User: The target is a bacterial GIY-YIG nuclease family protein.

Target sequence: MAVKRKTWLVYIVQCEDGTLYTGITNRLEHRLAMHNLGKGARYTQSRRPVTLVYQQNARNKSFAAKKEARIKSLSRQEKLTLIRKTSLNREPG

Starting nanobody, numbered sequentially: QVQLQESGGGLVQAGGSLRLSCAASGSVSDDNVMTWYRQAPGKQREWVATMFAGGSTTYASSVEGRFTLSRDNAKNTVYLQMNSLKPEDTAVYYCNLFEEDRTYWGQGTQVTVSS

Here is the predicted structure of the unmutated complex.
């Protein structure tokens, strides 16, 4: 039985209280399920349910971590702008 | 205020097709994120597919290749085309809209796939 190739990515979820949480994964579907089971991150545990609002593929875990750090340094308004421009955010890496 | 209405659910034989619609009313921009979730009896709600603001899409592995998202901006509607349906696709399907800093949920539409 073939296992689907996994791509690292950075993602943003919106939490129940409206705040935004940024993370990385190579198993997005599983990671979203874990967040909503309260087994994802301490931040999201008390702020469930979470919903996917942003995703950007990365070449590997290291690049995903760099993208994560950049996004975490953004203000809320900058994150919202990033989310609205999802298809245009692939160039600067 | 935004209101979401799902439609297009029903009873279908395994191998069949359905197209779900999620229509948004009110003041809605094209810069939104639309997501389908589903929930089967006794199970947690699970992510199915997302269409991001720029139109790119991503799918859960269990539906990739069988389900396709599309959008009609003139009608403020996102569609989920579901082909090659299986009994395990049986669930209530909910749409979710993220716009600006708010999310909205529809009431859900039942999909039942019989073997």
């Amino acid at each position: 039985m073939a296992v689907k190739r996994k791509t690292w990515l950075v993602y943003i979820v919106q939490c129940e209280d409206g705040t935004l949480y940024t993370g990385i994964t190579n198993r997005l579907e599983h990671r979203l399920a874990m967040h909503n089971l309260g087994k994802g991150a301490r931040y999201t545990q008390s702020r469930r349910p979470v919903t996917l609002v942003y995703q950007q593929n990365a070449r590997n875990k290291s690049f995903a971590a760099k993208k994560e750090a950049r996004i975490k340094s953004l203000s809320r308004q900058e994150k919202l702008t990033l989310i609205r421009k999802t298809s245009l955010n692939r160039e600067p890496g | 205020q935004v209101q979401l209405q799902e439609s297009g659910g029903g009873l279908v034989q395994a191998g069949g097709s359905l197209r779900l619609s999620c229509a948004a009313s009110g003041s809605v921009s094209d810069d939104n994120v639309m997501t389908w979730y589903r929930q089967a009896p006794g199970k947690q709600r699970e992510w199915v597919a997302t269409m991001f603001a720029g139109g790119s899409t991503t799918y859960a592995s269990s539906v990739e290749g069988r389900f396709t998202l599309s959008r009609d901006n003139a009608k403020n509607t996102v569609y989920l085309q579901m082909n090659s349906l299986k009994p395990e696709d049986t669930a209530v399907y909910y749409c979710n809209l993220f716009e600006e800093d708010r999310t909205y949920w529809g009431q859900g539409t039942q999909v039942t796939v019989s073997s």

Advisor: Every structure and binding outcome discussed here is a computed prediction, not a measurement.

User: What does G54F in the nanobody's CDR2 do?

Advisor: It is predicted to impair binding severely. Gly54 only grazes the target's Ser87, and the mutant cannot be placed reliably on the target. A bulky ring may not fit beside that loop.

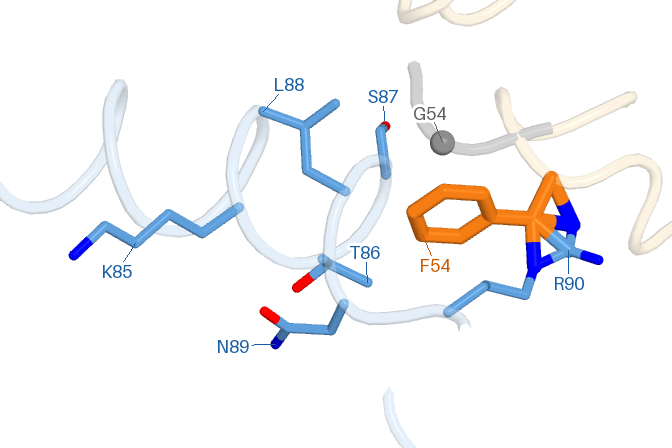
G54F near target residues Lys85 to Arg90, with the old side chain gray, the new one orange and the target blue. These views use one predicted model apiece and draw its polar contacts as dashes; the text follows the consensus of the predictions, so the two can differ.

User: And R102T in CDR3?

Advisor: It ranks about level with the parent. Arginine and threonine both merely brush the target's Gln14, so the positive charge seems to contribute little.

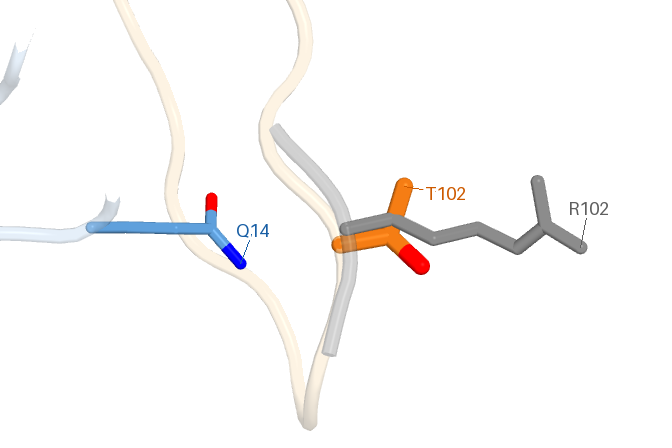
R102T beside the target's Gln14.

User: What about F52S in CDR2, with E100M and T103S in CDR3?

Advisor: The result is a large predicted loss, with no dependable pose. The parent's Phe52 lies across the target strand from Leu52 to Gln55, while Glu100 only skims target Leu80, and Thr103 target Gln14 and Thr51. Losing the ring is the likeliest cause, though this mutant cannot separate the substitutions.

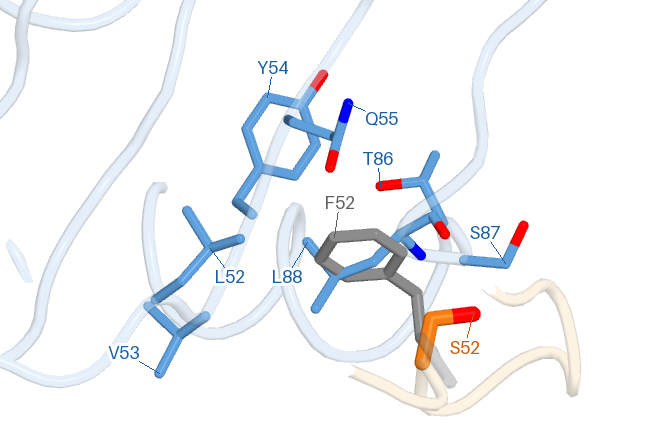
F52S with target residues Leu52 to Gln55 and Thr86 to Leu88.

User: How does D101S in CDR3 fare?

Advisor: Predicted binding is essentially unchanged, so Asp101 stays. Either residue rests against the target's Leu80 and hydrogen-bonds to its Gln14 through the nanobody backbone, a bond that needs no particular side chain.

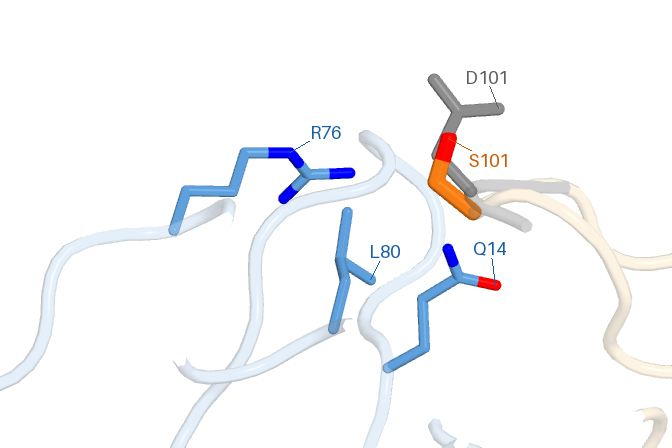
D101S with the target's Gln14, Arg76 and Leu80.

User: Suppose D31S in CDR1 is combined with T58S in CDR2?

Advisor: That is predicted to improve binding, and this mutant becomes the parent. Ser31 leans on the target's Arg84 as aspartate did. Ser58 hydrogen-bonds to the target's Gln55, which threonine simply lay against. The new bond may explain the gain, but neither substitution is tested alone.

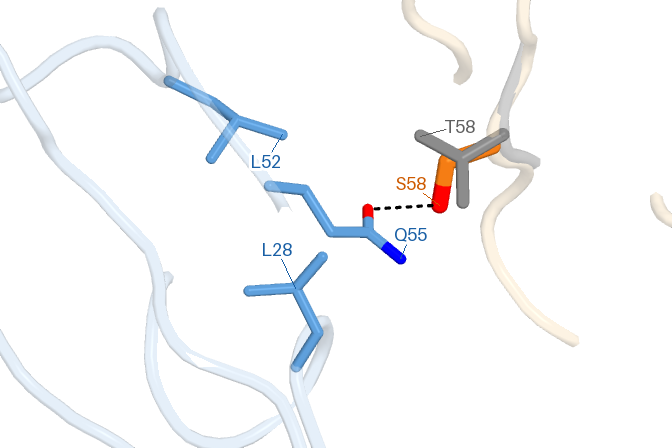
T58S with the target's Leu28, Leu52 and Gln55.

User: What happens with F52L in CDR2?

Advisor: The mutant ranks lower. Leucine still meets the target's Tyr54 and Gln55 but loses its Leu52 and Val53. It is hydrophobic, yet apparently too small to cover the strand as the flat ring does.

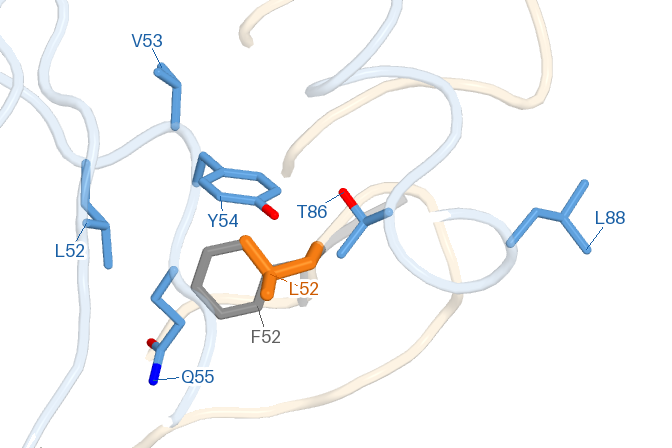
F52L with target residues Leu52 to Gln55, Thr86 and Leu88.

User: And F52S by itself?

Advisor: It ranks far lower, and no convincing complex emerges. This substitution alone is therefore enough for a large predicted loss. The decline from phenylalanine through leucine to serine suggests that the target strand needs broad nonpolar cover.

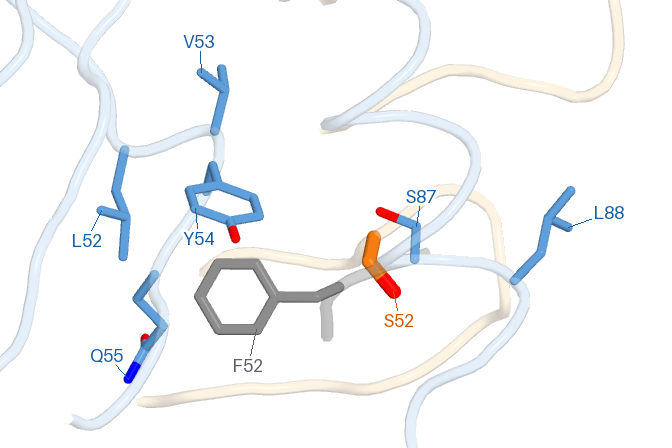
F52S with target residues Leu52 to Gln55, Ser87 and Leu88.

User: What does G54N in CDR2 do?

Advisor: It brings a predicted gain and is carried forward. In this parent, Gly54 hardly reaches the target's Thr86. Asn54 nestles against target Thr86 and Leu88 and forms a backbone-to-backbone hydrogen bond with target Lys85. A modest polar residue seems able to engage this loop where phenylalanine could not.

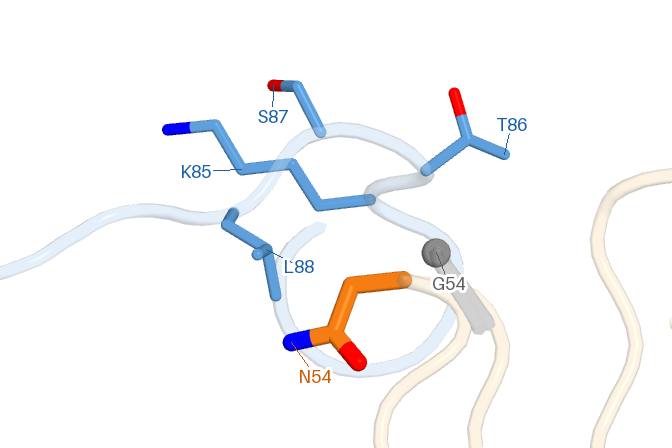
G54N along target residues Lys85 to Leu88.

User: How about A53G, next door?

Advisor: Predicted binding is greatly impaired. Ala53's methyl group sits against the target's Arg84, and glycine gives that up. The backbone of Gly53 bonds to target Ser87, and Asn54 to the backbone of target Thr86, but these evidently do not compensate. Glycine may also make CDR2 too flexible.

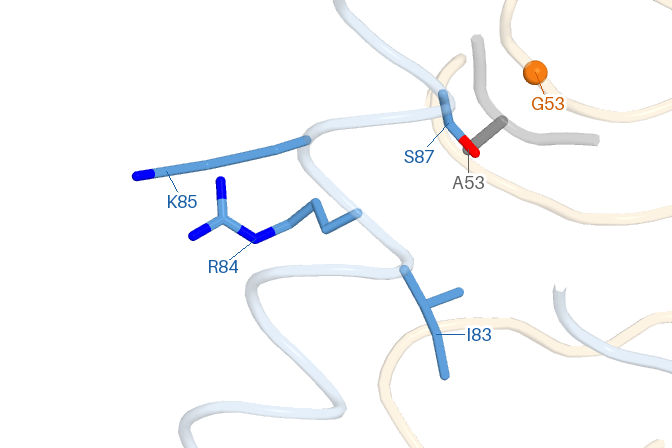
A53G with the target's Ile83, Arg84, Lys85 and Ser87.

User: What of S31Y and V33I in CDR1, with S58I in CDR2?

Advisor: Together they give a large predicted loss and no trustworthy pose. In the parent, Ser31 now hydrogen-bonds to the backbone of target Arg84, Val33 contacts target Val53, and Ser58 bonds to target Gln55. Each replacement is bulkier, and Ile58 has no hydroxyl, so crowding or lost bonds could be responsible. No single substitution can be blamed.

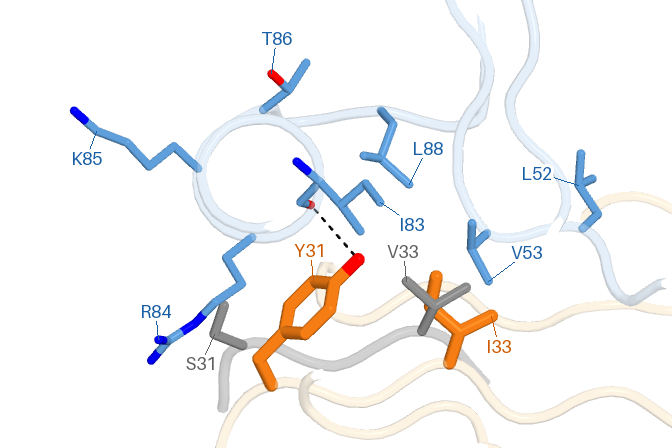
S31Y and V33I with target residues Leu52, Val53, Ile83 to Thr86 and Leu88.

User: What does F98T in CDR3 change?

Advisor: It is predicted to impair binding. Phe98 spans the target's Gln14 and Val53 and its helix residues Leu80 and Ile83. Threonine keeps the strand contacts and bonds to target Thr51, but misses the helix. The backbone bonding to Gln14 shifts from nanobody Asp101 to Glu99 and Glu100, and framework Tyr37 loses its hold on target Thr51 and Leu52. Polar bonds seem a poor exchange for filling this hydrophobic patch.

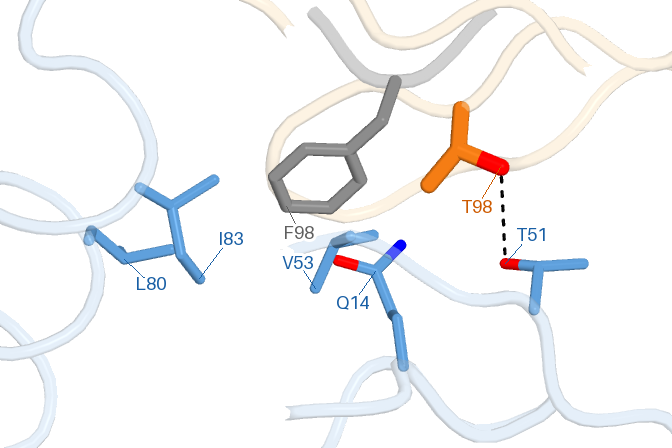
F98T with the target's Gln14, Thr51, Val53, Leu80 and Ile83.

User: And A53I and Y59F in CDR2, plus D101M in CDR3?

Advisor: This mutant ranks far below the parent. Ile53 extends beyond target Arg84 to Ile83 and Ser87, Met101 adds target Arg76, and position 59 has no persistent contact either way. Meanwhile Ser31 stops resting on target Arg84, Phe98 leaves target Leu80, and Tyr37 loses its bond to target Leu52's backbone. Added bulk may displace established contacts, though the cause is not isolated.

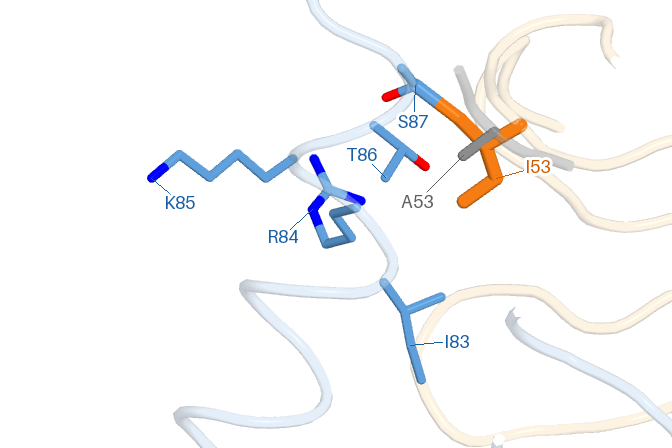
A53I with target residues Ile83 to Ser87.

User: What about A53Q alone?

Advisor: The predicted loss is large. Glutamine touches the target's Arg84 as alanine does, while Asn54 slips off target Thr86. That small difference hardly explains the drop, but together with glycine, it suggests a spot sized for a methyl group.

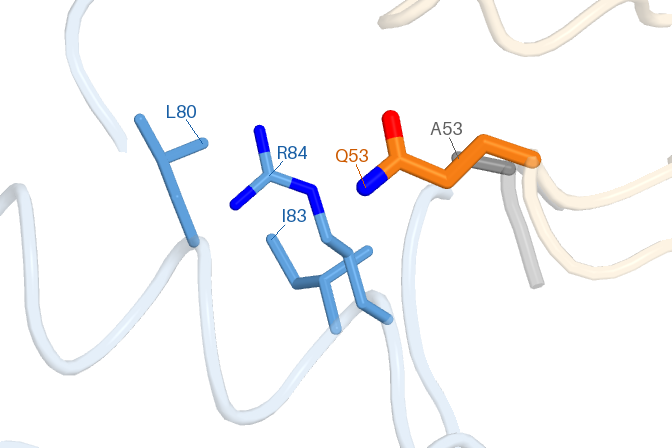
A53Q with the target's Leu80, Ile83 and Arg84, the old binder overlaid on the new pose.

User: How does T103H in CDR3 compare?

Advisor: It ranks lower. Histidine keeps threonine's hydrogen bond to the target's Gln14 and presses against both that residue and target Thr51. Asp101 gains a salt bridge to target Arg76, while Glu100 loses one to target Arg84. The ring may shift CDR3 unfavorably, but the contacts give no clear reason.

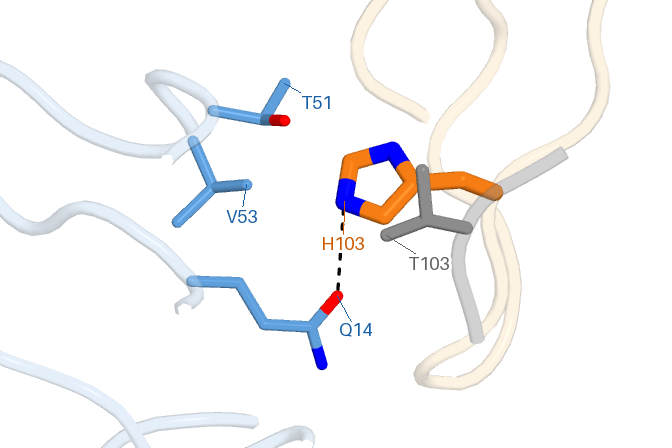
T103H with the target's Gln14, Thr51 and Val53.

User: What if S31D in CDR1 is paired with A53M in CDR2?

Advisor: The pair is predicted to impair binding sharply. Asp31 loses serine's hold on the target's Arg84, while Met53 reaches target Ile83 as well as Arg84. Thr50 settles against target Leu52, but Tyr37's bond to that residue and Phe98's contact with target Leu80 disappear. The same two vanished in the Ile53 mutant, hinting at crowding at position 53, although Asp31 may contribute.

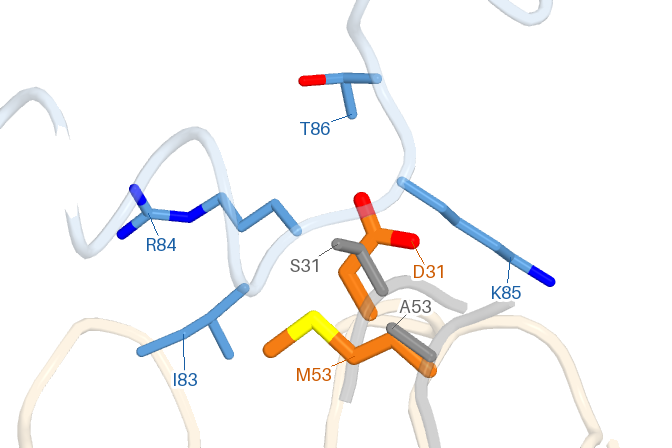
A53M and S31D with target residues Ile83 to Thr86.

User: And T50S in CDR2, with E99Y and T103G in CDR3?

Advisor: These yield a predicted gain and are kept. Position 50 still just grazes the target's Leu52, and position 99 makes no lasting contact. Gly103 bonds to target Gln14 through its backbone. Glu100 trades its salt bridge to target Arg84 for a hydrogen bond from its own backbone, and Asn54 loses contact with target Thr86. Glycine may let CDR3 settle better, but the credit cannot be divided.

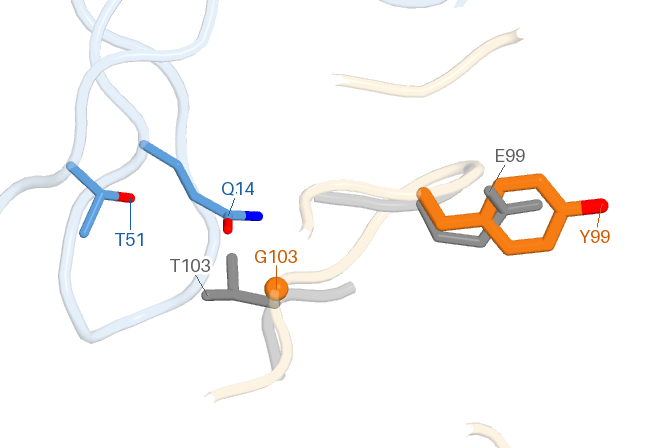
T103G and E99Y with the target's Gln14 and Thr51.

User: Which design is best overall?

Advisor: That last mutant, carrying D31S, T50S, G54N, T58S, E99Y and T103G. It ranks far higher than the start, and its interface is predicted with confidence.

Final sequence: QVQLQESGGGLVQAGGSLRLSCAASGSVSDSNVMTWYRQAPGKQREWVASMFANGSTSYASSVEGRFTLSRDNAKNTVYLQMNSLKPEDTAVYYCNLFYEDRGYWGQGTQVTVSS

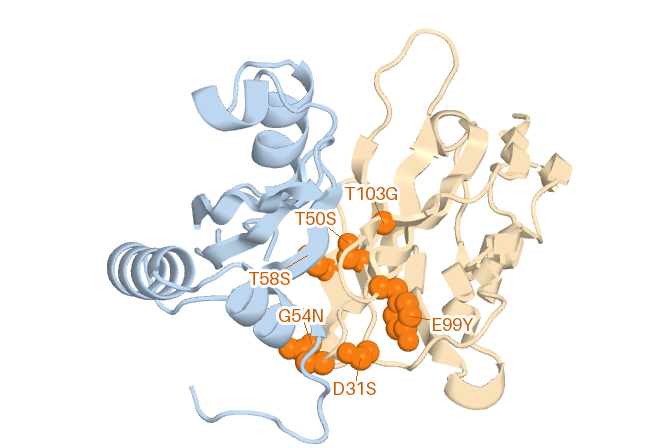
The final complex, with the target pale blue, the nanobody pale orange and the side chains that differ from the start as orange spheres.

User: What does this target want from a binder?

Advisor: The predictions favor two aromatic anchors: Phe52 across the target strand from Leu52 to Gln55, and Phe98 between target Val53, Leu80 and Ile83. Around them they favor small residues: Ala53 against target Arg84, Asn54 at the loop around target Lys85, and, with less certainty, Ser31 and Ser58 bonding to target Arg84 and Gln55.

CDR3 holds target Gln14 through backbone bonds, and the charges at nanobody positions 101 and 102 appear dispensable. The framework also contributes, though it is never varied: Tyr37 and Trp105 meet target Thr51, and Trp47 covers target Leu28, Leu32 and Leu52.

The predictions disfavor shrinking either anchor, replacing Ala53 with something larger or smaller, and placing a ring at position 54 or 103. Extra contacts alone do not mean better predicted binding, especially when established ones are lost.